# Antibody edits against a helix-turn-helix regulator

The surface this antibody covers is a mostly helical patch on a helix-turn-helix transcriptional regulator from Cyanobacteriota. Leucines and a valine make one side hydrophobic, a short loop crosses the middle, and the other side is polar and rich in acidic residues.

Target sequence: MEMIEKINYENRAKIFTALSDPTRLRLVDLLLSTDEISCSEIAEQLDISLSLSCHHLKVLTEAGLAKNYKKGQTRYYSLDRTILNSTLESLNSLIR

Starting antibody Fv: VH: QVQLQQSGPRLVRPSQTLSLTCAISGDSITNTGAFWSWIRQSPSRGLEWLGRTHFLLFQSNDYAVSVKSRITVNPDTSRNQFTLQLNSVTPEDTALYYCARLPFLRVRSYSAYFDYWGQGTLVTVSS VL: QSALTQPASVSGSPGQSITISCTGTSSDRRSMKYVNWYQQHPDKAPKVLLYENSKRASGVSSRFSGSKSGNTASLTISGLQAEDQADYHCSSTYRIDSLVFGGGTKLTVL

Computed backbone of the complex, before any changes:
Amino acid sequence: MEMIEKINYENRAKIFTALSDPTRLRLVDLLLSTDEISCSEIAEQLDISLSLSCHHLKVLTEAGLAKNYKKGQTRYYSLDRTILNSTLESLNSLIR
Amino acid sequence: QVQLQQSGPRLVRPSQTLSLTCAISGDSITNTGAFWSWIRQSPSRGLEWLGRTHFLLFQSNDYAVSVKSRITVNPDTSRNQFTLQLNSVTPEDTALYYCARLPFLRVRSYSAYFDYWGQGTLVTVSS
Amino acid sequence: QSALTQPASVSGSPGQSITISCTGTSSDRRSMKYVNWYQQHPDKAPKVLLYENSKRASGVSSRFSGSKSGNTASLTISGLQAEDQADYHCSSTYRIDSLVFGGGTKLTVL
Repeated sequence: MEMIEKINYENRAKIFTALSDPTRLRLVDLLLSTDEISCSEIAEQLDISLSLSCHHLKVLTEAGLAKNYKKGQTRYYSLDRTILNSTLESLNSLIR
Repeated sequence: QVQLQQSGPRLVRPSQTLSLTCAISGDSITNTGAFWSWIRQSPSRGLEWLGRTHFLLFQSNDYAVSVKSRITVNPDTSRNQFTLQLNSVTPEDTALYYCARLPFLRVRSYSAYFDYWGQGTLVTVSS
Repeated sequence: QSALTQPASVSGSPGQSITISCTGTSSDRRSMKYVNWYQQHPDKAPKVLLYENSKRASGVSSRFSGSKSGNTASLTISGLQAEDQADYHCSSTYRIDSLVFGGGTKLTVL
């Protein structure tokens, strides 16, 4: 809990950079509405190429906003809600 | 338990706006685990999804291509309800209108089904 | 026209098995990835019977079963009963924004 509130400016900037793309925002919406999803499923849902889908997921994962695990032969991704929530709550508390 | 209660006029003149309300009890319209939809049914076309409202990263709406230019779905968070507005109606818009919930209860939201439906409102469009 | 084709009507006698088909008209095979089935009695809202092609919703009798082969999904009702007389709708989705319904099938129990 307290460790998340101490995310430095570099980490925070990386998160907002990852969110500053219309396709990645649509991807985050999909991750919010689906517990787990693969690159190929995202490509289908967003009507984008598989390579672009996996690229966007890599950007989100490197920013700490997505996590992944293997289930059988397929790699699934999910949203790290803790990181996203702490980032948004810190901004909301400053504005209030 | 979730309940959806519909209200609104049952007769609308051509060229006017059809307006219906769906009141939600047992759940919140801001539930990030659900989409709130309008579906209509006519003898000639069967069931037809019209659109939805939802609260994910943003409050946003999605509309069927067939009605996209005429439809608005408005959430009202203070009253826990959402409305359908369909502009410039013709007799072809005569149908039984339902509101319904599409939940994210499983692994993938796009494989979900409508689990709670309103009671239905038969709207007739005629002179 | 509906993107999913169902027969307009089917009939059967009590105790028989009947099958209702739902065929996708799109060349995109993904359009039939997840098929749901709804039962609708007169003057009532639809009620889900099956989801994800063959899974039964809570409280649904095992007399209702589903399958999919290629671009055609099937609902089978075994041991037909008078209360099964209703309209049956298939729906299909593979994308969050691509939900469609079939034209519906009226089941008459003789």

Numbering runs sequentially along each chain rather than by an antibody scheme. Every structure and every verdict on binding here comes from prediction, not measurement.

In the starting design, heavy Leu56, Leu57 and Phe58 of CDR-H2 lie along the target helix from Leu25 to Ser33. CDR-H3 covers the end of that helix and the following loop, while the light chain meets target Glu44 and Gln45. Each design is made from, and compared with, the baseline: the best design so far.

## Heavy Arg108Asn

This design ranks about the same as the start, which remains the baseline. Heavy Arg108 rests against target Thr34 and forms a salt bridge with Glu41. Asparagine keeps the Thr34 contact and trades the bridge for a hydrogen bond to the backbone of target Asp35. Nearby, heavy Tyr110 loses its hydrogen bond to Glu41 and settles against Thr34. The salt bridge appears replaceable.

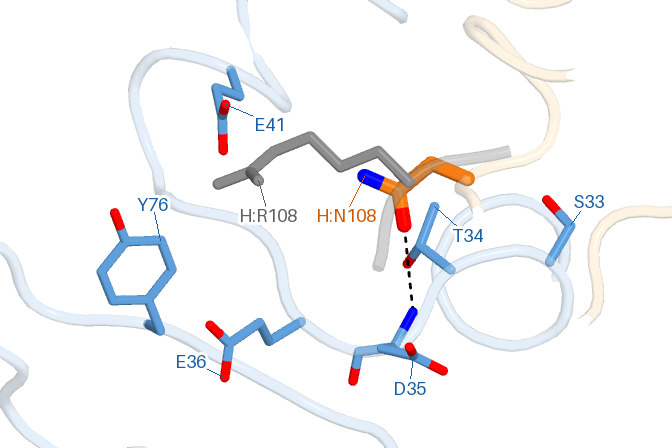
Heavy Arg108Asn, with the old side chain in gray, the new one in orange, and target residues including Thr34, Asp35 and Glu41 in blue. These views use one predicted model apiece and draw its polar contacts as dashes; only those that persist from model to model count as bonds in the text.

## Light Lys33Tyr/Tyr94Arg

The pair is far less likely to bind, by the model, and is dropped. In the baseline, light Lys33 pairs with target Glu44, and light Tyr94 makes a backbone hydrogen bond to Gln45. The variant cannot be placed reliably on the target. Tyrosine lacks the charge for lysine's salt bridge, but either edit could be responsible.

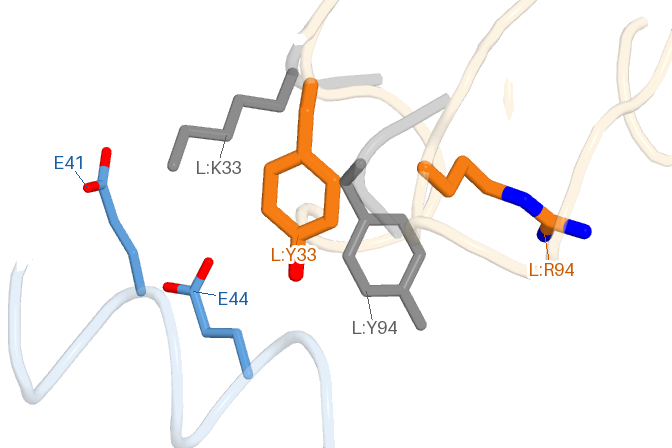
Light Lys33Tyr/Tyr94Arg laid onto the baseline pose, near target Glu41 and Glu44.

## Heavy Arg108His

Histidine ranks worse, so arginine stays. No dependable pose shows what becomes of the contacts with target Thr34 and Glu41. Since asparagine gives up the salt bridge at no clear cost, lost charge alone is an unlikely explanation. The rigid ring may fit poorly beside the target loop.

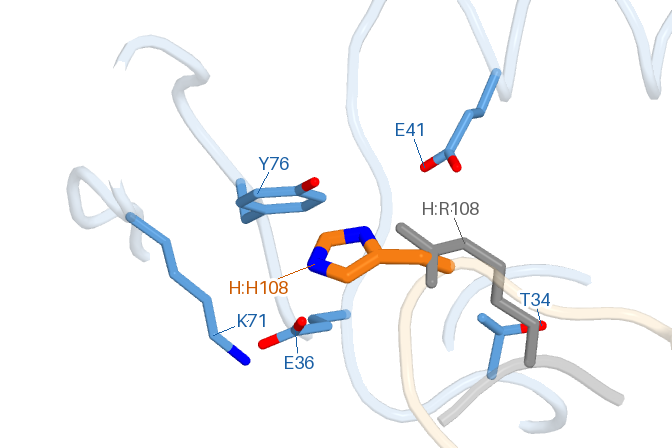
Heavy Arg108His laid onto the baseline pose, near target Thr34, Glu36 and Glu41.

## Heavy Ser109Glu

This edit ranks far worse and is not kept. Heavy Ser109 sits tight against target Ser33, hydrogen bonding to its backbone and side chain and to Thr34. The variant's placement is uncertain, but glutamate is probably too long for this niche. It also cannot donate a hydrogen bond as serine's hydroxyl does, and it brings negative charge to an acidic surface.

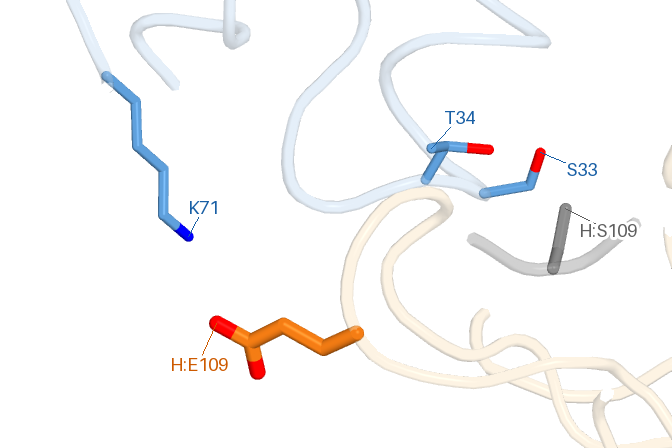
Heavy Ser109Glu superimposed on the baseline pose, with target Ser33, Thr34 and Lys71.

## Heavy Leu57Val

By the model, valine makes binding far less likely, and leucine is retained. Heavy Leu57 nestles against target Leu25 and Val28, with a backbone hydrogen bond to Asp29. The new contacts are uncertain. Valine is also hydrophobic, but it is shorter and branches nearer the backbone, so it may not reach as far into this patch.

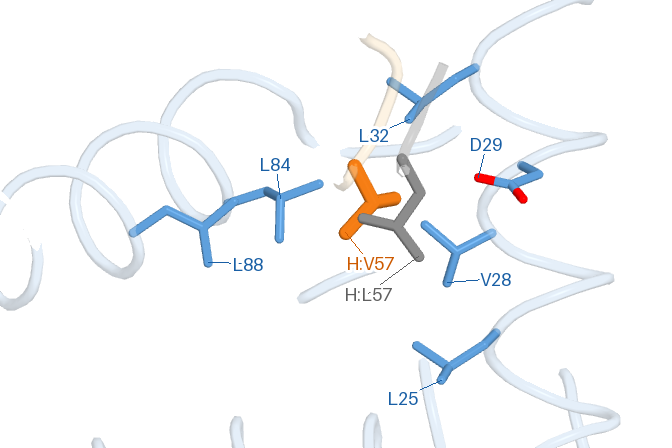
Heavy Leu57Val among target Leu25, Val28, Asp29 and Leu84.

## Heavy Tyr110Arg

The design ranks far worse, leaving the baseline unchanged. Heavy Tyr110 hydrogen bonds to target Glu41 and lies against Gln45. Arginine could in principle pair with that glutamate, yet no convincing pose emerges. The site seems to need the broad ring more than a complementary charge.

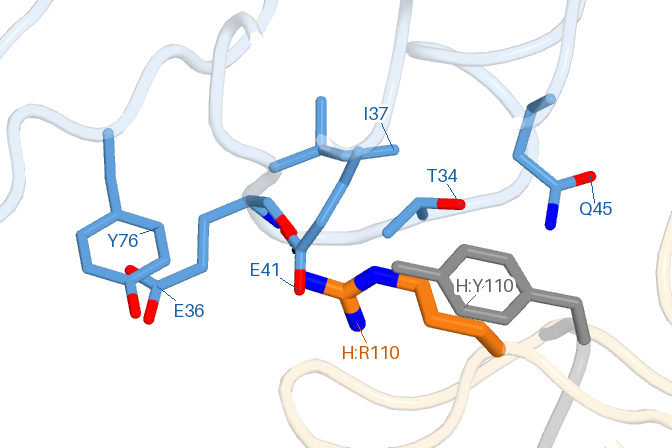
Heavy Tyr110Arg beside target Ile37, Glu41 and Gln45.

## Heavy Val107His/Arg108Val

Together these edits rank far worse and are discarded. Heavy Val107 shares a backbone hydrogen bond with target Asp35 and touches Glu36, while heavy Arg108 reaches Thr34 and Glu41. The variant has no trustworthy pose. A bulkier residue followed by a branched, nonpolar one may disturb the fit between the two loops, though the effects cannot be separated.

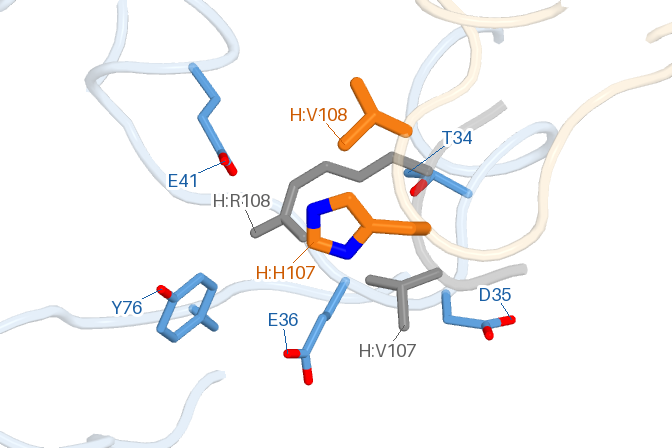
Heavy Val107His/Arg108Val with target Thr34, Asp35, Glu36 and Glu41.

## Light Tyr94Met

With methionine the antibody is less likely to bind, by the model, and the edit is set aside. Light Tyr94 contacts target Gln45 through a backbone hydrogen bond, which methionine could also make. With the new pose unresolved, the contacts do not explain the decline.

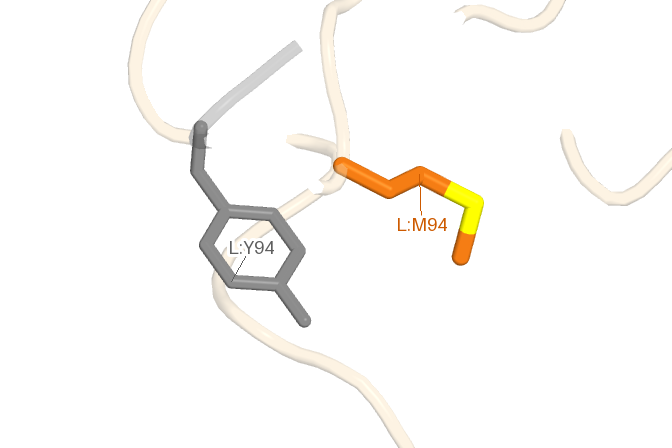
Light Tyr94Met laid onto the baseline pose, with no target residue close enough to draw.

## Heavy Phe35Tyr / light Arg30Thr

The ranking is essentially unchanged, and neither edit is carried forward. Heavy position 35 only grazes target Ser33 with either ring. Light Arg30 leans on target Glu44, whereas threonine finds no lasting partner.

Elsewhere, light Asp97 gains a salt bridge with target Arg26, and light Ile96 packs against Gln45. Heavy Leu56 loses touch with Ser33, as does light Arg95 with Gln45. These gains and losses may cancel.

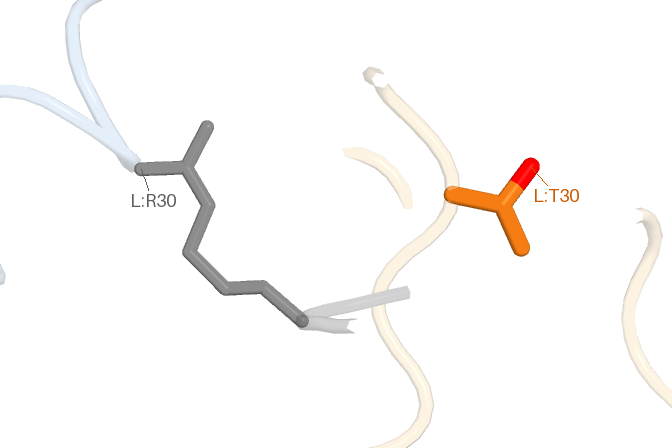
Light Arg30Thr, with the old binder laid onto the new pose and no target residue close enough to draw.

## Heavy Val107Gly

Glycine ranks better, and this design becomes the baseline. The backbone hydrogen bond to target Asp35 survives, while valine's contact with Glu36 disappears. Heavy Tyr110 also loses its bond to target Glu41, and light Arg95 its contact with Gln45.

Lost contacts do not by themselves explain a gain. Glycine allows backbone angles that valine cannot easily adopt, so it may let CDR-H3 meet the target with less strain.

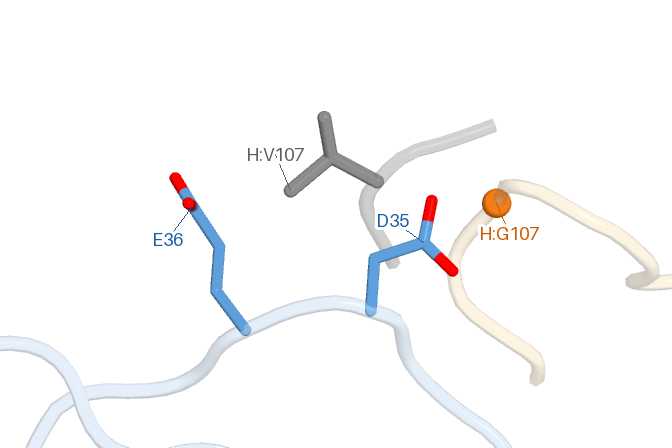
Heavy Val107Gly next to target Asp35 and Glu36.

## Light Ile96Phe

This design is more likely to bind, by the model, and takes over as the baseline. Light Ile96 holds target Gln45 through backbone hydrogen bonds. Phenylalanine keeps them and adds packing against target Asp29, Leu30, Gln45 and Leu46. The larger ring probably fills space between the two target helices that isoleucine leaves open.

Light Asp97 also gains a salt bridge with target Arg26, while heavy Gly107 loses its bond to Asp35.

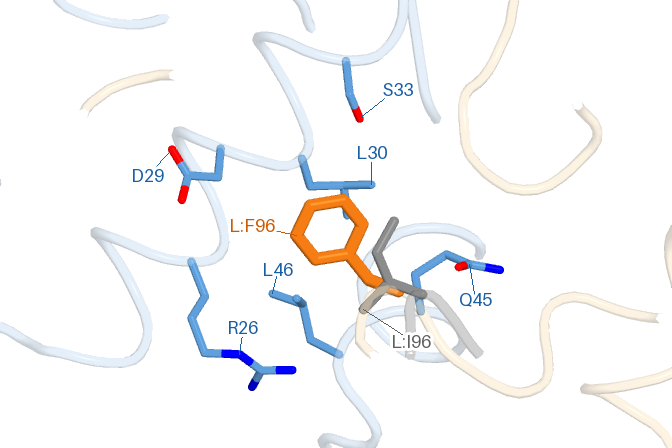
Light Ile96Phe among target Asp29, Leu30, Gln45 and Leu46.

## Heavy Phe104Ser / light Phe96Leu

The combination ranks far worse, so both phenylalanines stay. Heavy Phe104 covers target Ser33, and light Phe96 spans the gap from Leu30 to Gln45. Without them, the antibody has no well-defined position on the target. Lost aromatic packing is a plausible cause, but the share of each edit is unknown.

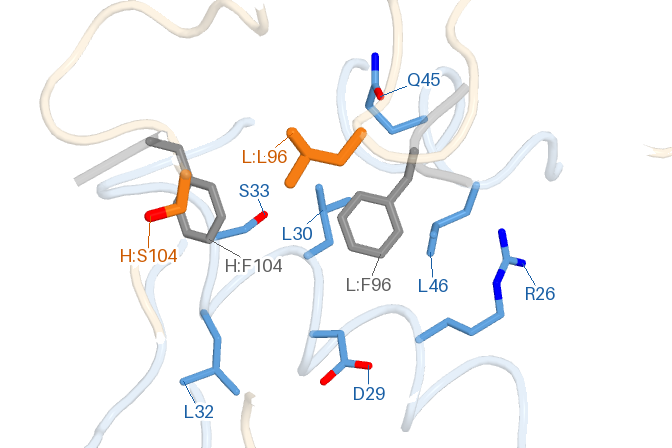
Heavy Phe104Ser / light Phe96Leu laid onto the baseline pose, with target Leu30, Ser33 and Gln45.

## Light Met32Ile/Tyr94Ile

This pair ranks better and joins heavy Gly107 and light Phe96 in the baseline. Neither old residue has a steady target contact in the preceding baseline. Light Ile32 still has none, and light Ile94 only brushes target Glu44.

Meanwhile, light Tyr34 loses a hydrogen bond to target Glu41, light Arg95 a salt bridge with Asp47, and light Phe96 its contact with Leu46. The contacts do not account for the gain. One or both edits may help shape the light-chain loops.

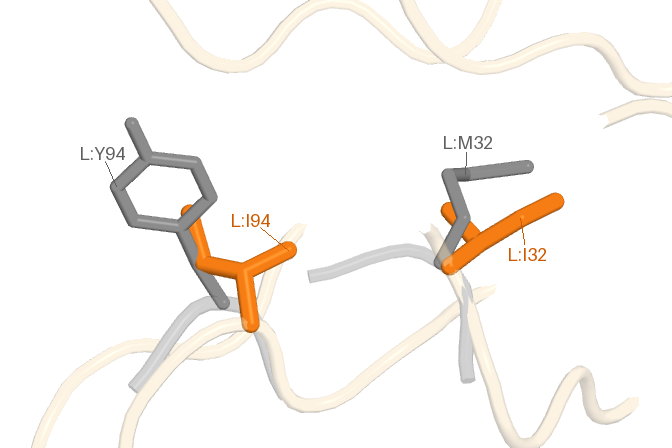
Light Met32Ile/Tyr94Ile, with no target residue near enough to be shown.

## Heavy Phe104Leu/Tyr110Ala

Binding is far less likely, by the model, and the baseline stands. Leucine at heavy 104 preserves the contact with target Ser33. Heavy Tyr110, however, now lies against target Leu30, Ile37 and Gln45, and alanine keeps only a faint touch on Gln45. Heavy Ser109 also loses its backbone bond to Ser33, although light Arg95 regains its bridge with Asp47.

The missing tyrosine ring looks the likelier cause, consistent with heavy Tyr110Arg, but this design does not isolate it.

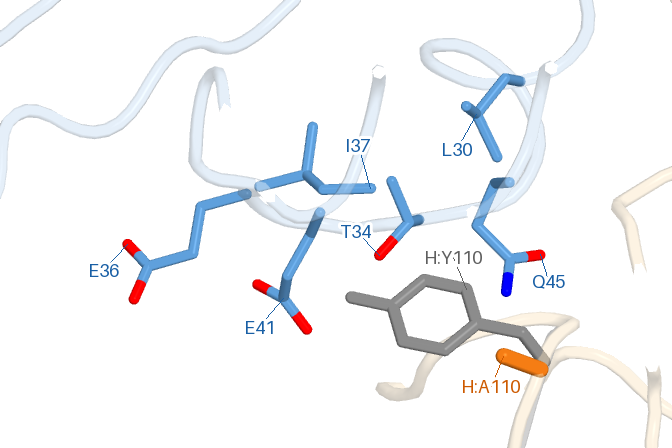
Heavy Tyr110Ala facing target Leu30, Ile37 and Gln45.

## Heavy Leu57Arg/Gly107Asn

These edits rank far worse and are left behind. In the baseline, heavy Leu57 touches target Val28 and Leu84, and heavy Gly107 again bonds to the Asp35 backbone. No reliable pose is found for the variant. Arginine would put charge into a hydrophobic patch, and asparagine would limit the loop's freedom. Either could contribute.

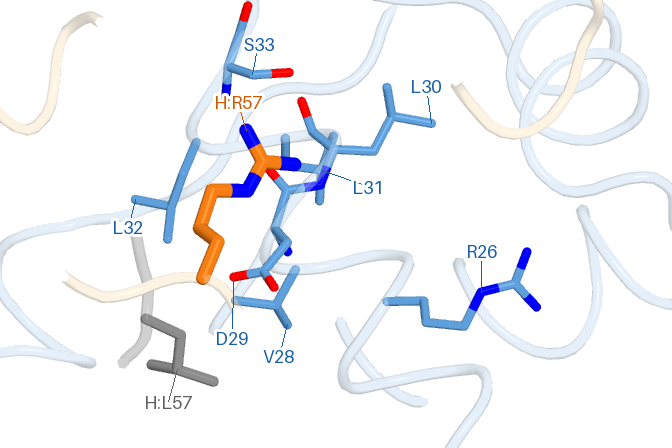
Heavy Leu57Arg superimposed on the baseline pose, near target Val28, Asp29 and Leu32.

## Heavy Leu57Val on the current baseline

Valine ranks worse here too and is not adopted. It keeps the backbone hydrogen bond to target Asp29 and sits against Val28, Asp29 and Leu32, but misses Leu84, which leucine reaches. Light Arg30 also loses a salt bridge with target Asp47. The same edit falling short in two backgrounds suggests that reach matters here as well as hydrophobicity.

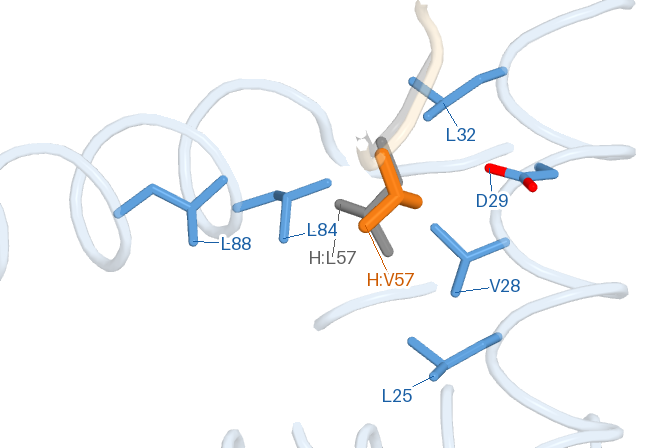
Heavy Leu57Val with target Val28, Asp29, Leu32 and Leu84.

## Light Lys33His/Thr93Leu

The model makes this design less likely to bind, so neither edit is kept. Light Lys33 forms salt bridges with target Glu41 and Glu44. Histidine, shorter and mostly neutral, touches and hydrogen bonds to Glu44 alone. Light position 93 only skims target Gln45 before and after, and heavy Tyr110 loses contact with Leu30. Lost charge pairing is a reasonable explanation, though the leucine may also play a part.

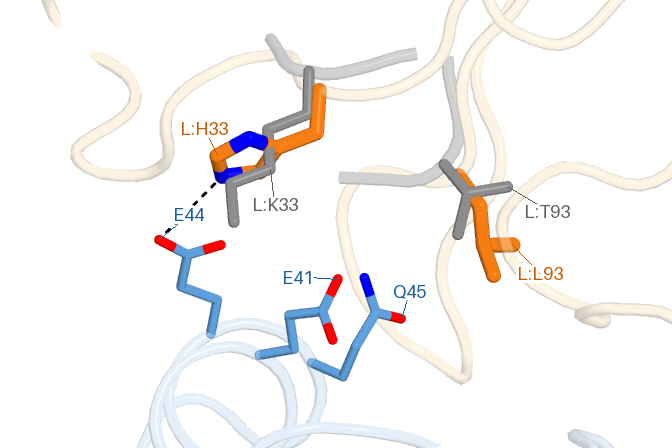
Light Lys33His/Thr93Leu beside target Glu41, Glu44 and Gln45.

## Light Arg95His

This design ranks about level with the baseline, which keeps its arginine. Both side chains rest against target Asp47. Light Arg95 makes no salt bridge in this baseline, which may be why its charge is dispensable.

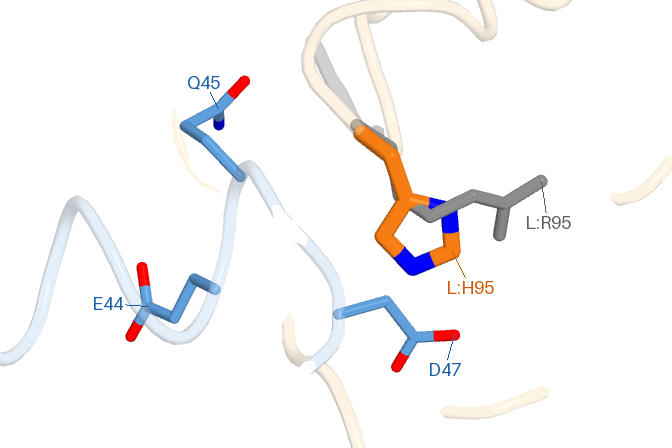
Light Arg95His near target Glu44, Gln45 and Asp47.

## Heavy Val107Gly with light Met32Ile/Tyr94Ile/Ile96Phe

The best design overall carries these edits. It ranks far better than the start, and its interface is predicted with confidence.

Final sequence: VH: QVQLQQSGPRLVRPSQTLSLTCAISGDSITNTGAFWSWIRQSPSRGLEWLGRTHFLLFQSNDYAVSVKSRITVNPDTSRNQFTLQLNSVTPEDTALYYCARLPFLRGRSYSAYFDYWGQGTLVTVSS VL: QSALTQPASVSGSPGQSITISCTGTSSDRRSIKYVNWYQQHPDKAPKVLLYENSKRASGVSSRFSGSKSGNTASLTISGLQAEDQADYHCSSTIRFDSLVFGGGTKLTVL

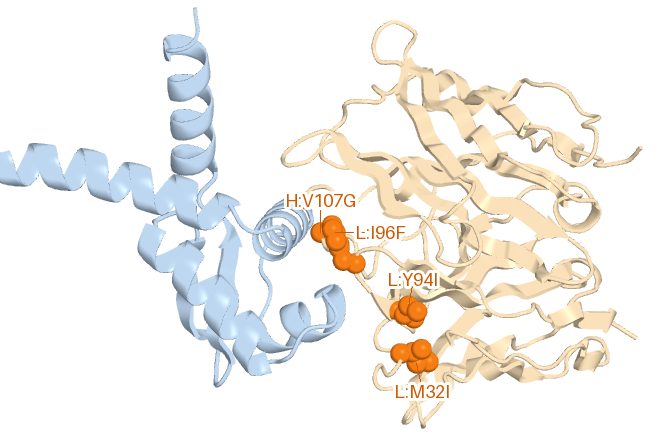
The whole final complex, with the target in pale blue, the binder in pale orange, and side chains that differ from the start as orange spheres.

## What this target wants from a binder

On the hydrophobic side, the predictions favor nonpolar side chains with enough reach. Heavy Leu56, Leu57 and Phe58 cover target Leu25, Val28, Leu32 and Leu84, and leucine is preferred to valine at heavy 57.

In the middle, they favor aromatic rings alongside small residues. Heavy Tyr110 and light Phe96 both meet target Leu30 and Gln45, while heavy Phe104 covers Ser33. Where the backbones approach, heavy 109 suits a small hydrogen-bonding serine and heavy 107 a glycine.

At the acidic edge, the favored design places positive charge: light Lys33 pairs with target Glu41 and Glu44, and light Arg29 and Arg30 with Asp47. Not every arginine is needed, since heavy 108 tolerates asparagine and light 95 histidine. Isoleucines at light 32 and 94 are favored as a pair, despite little direct contact.

The predictions argue against shortening heavy Leu57, or placing histidine at heavy 108, glutamate at heavy 109 or arginine at heavy 110. With less certainty, because those edits come in pairs, they also discourage removing the central phenylalanines or the charge of light Lys33.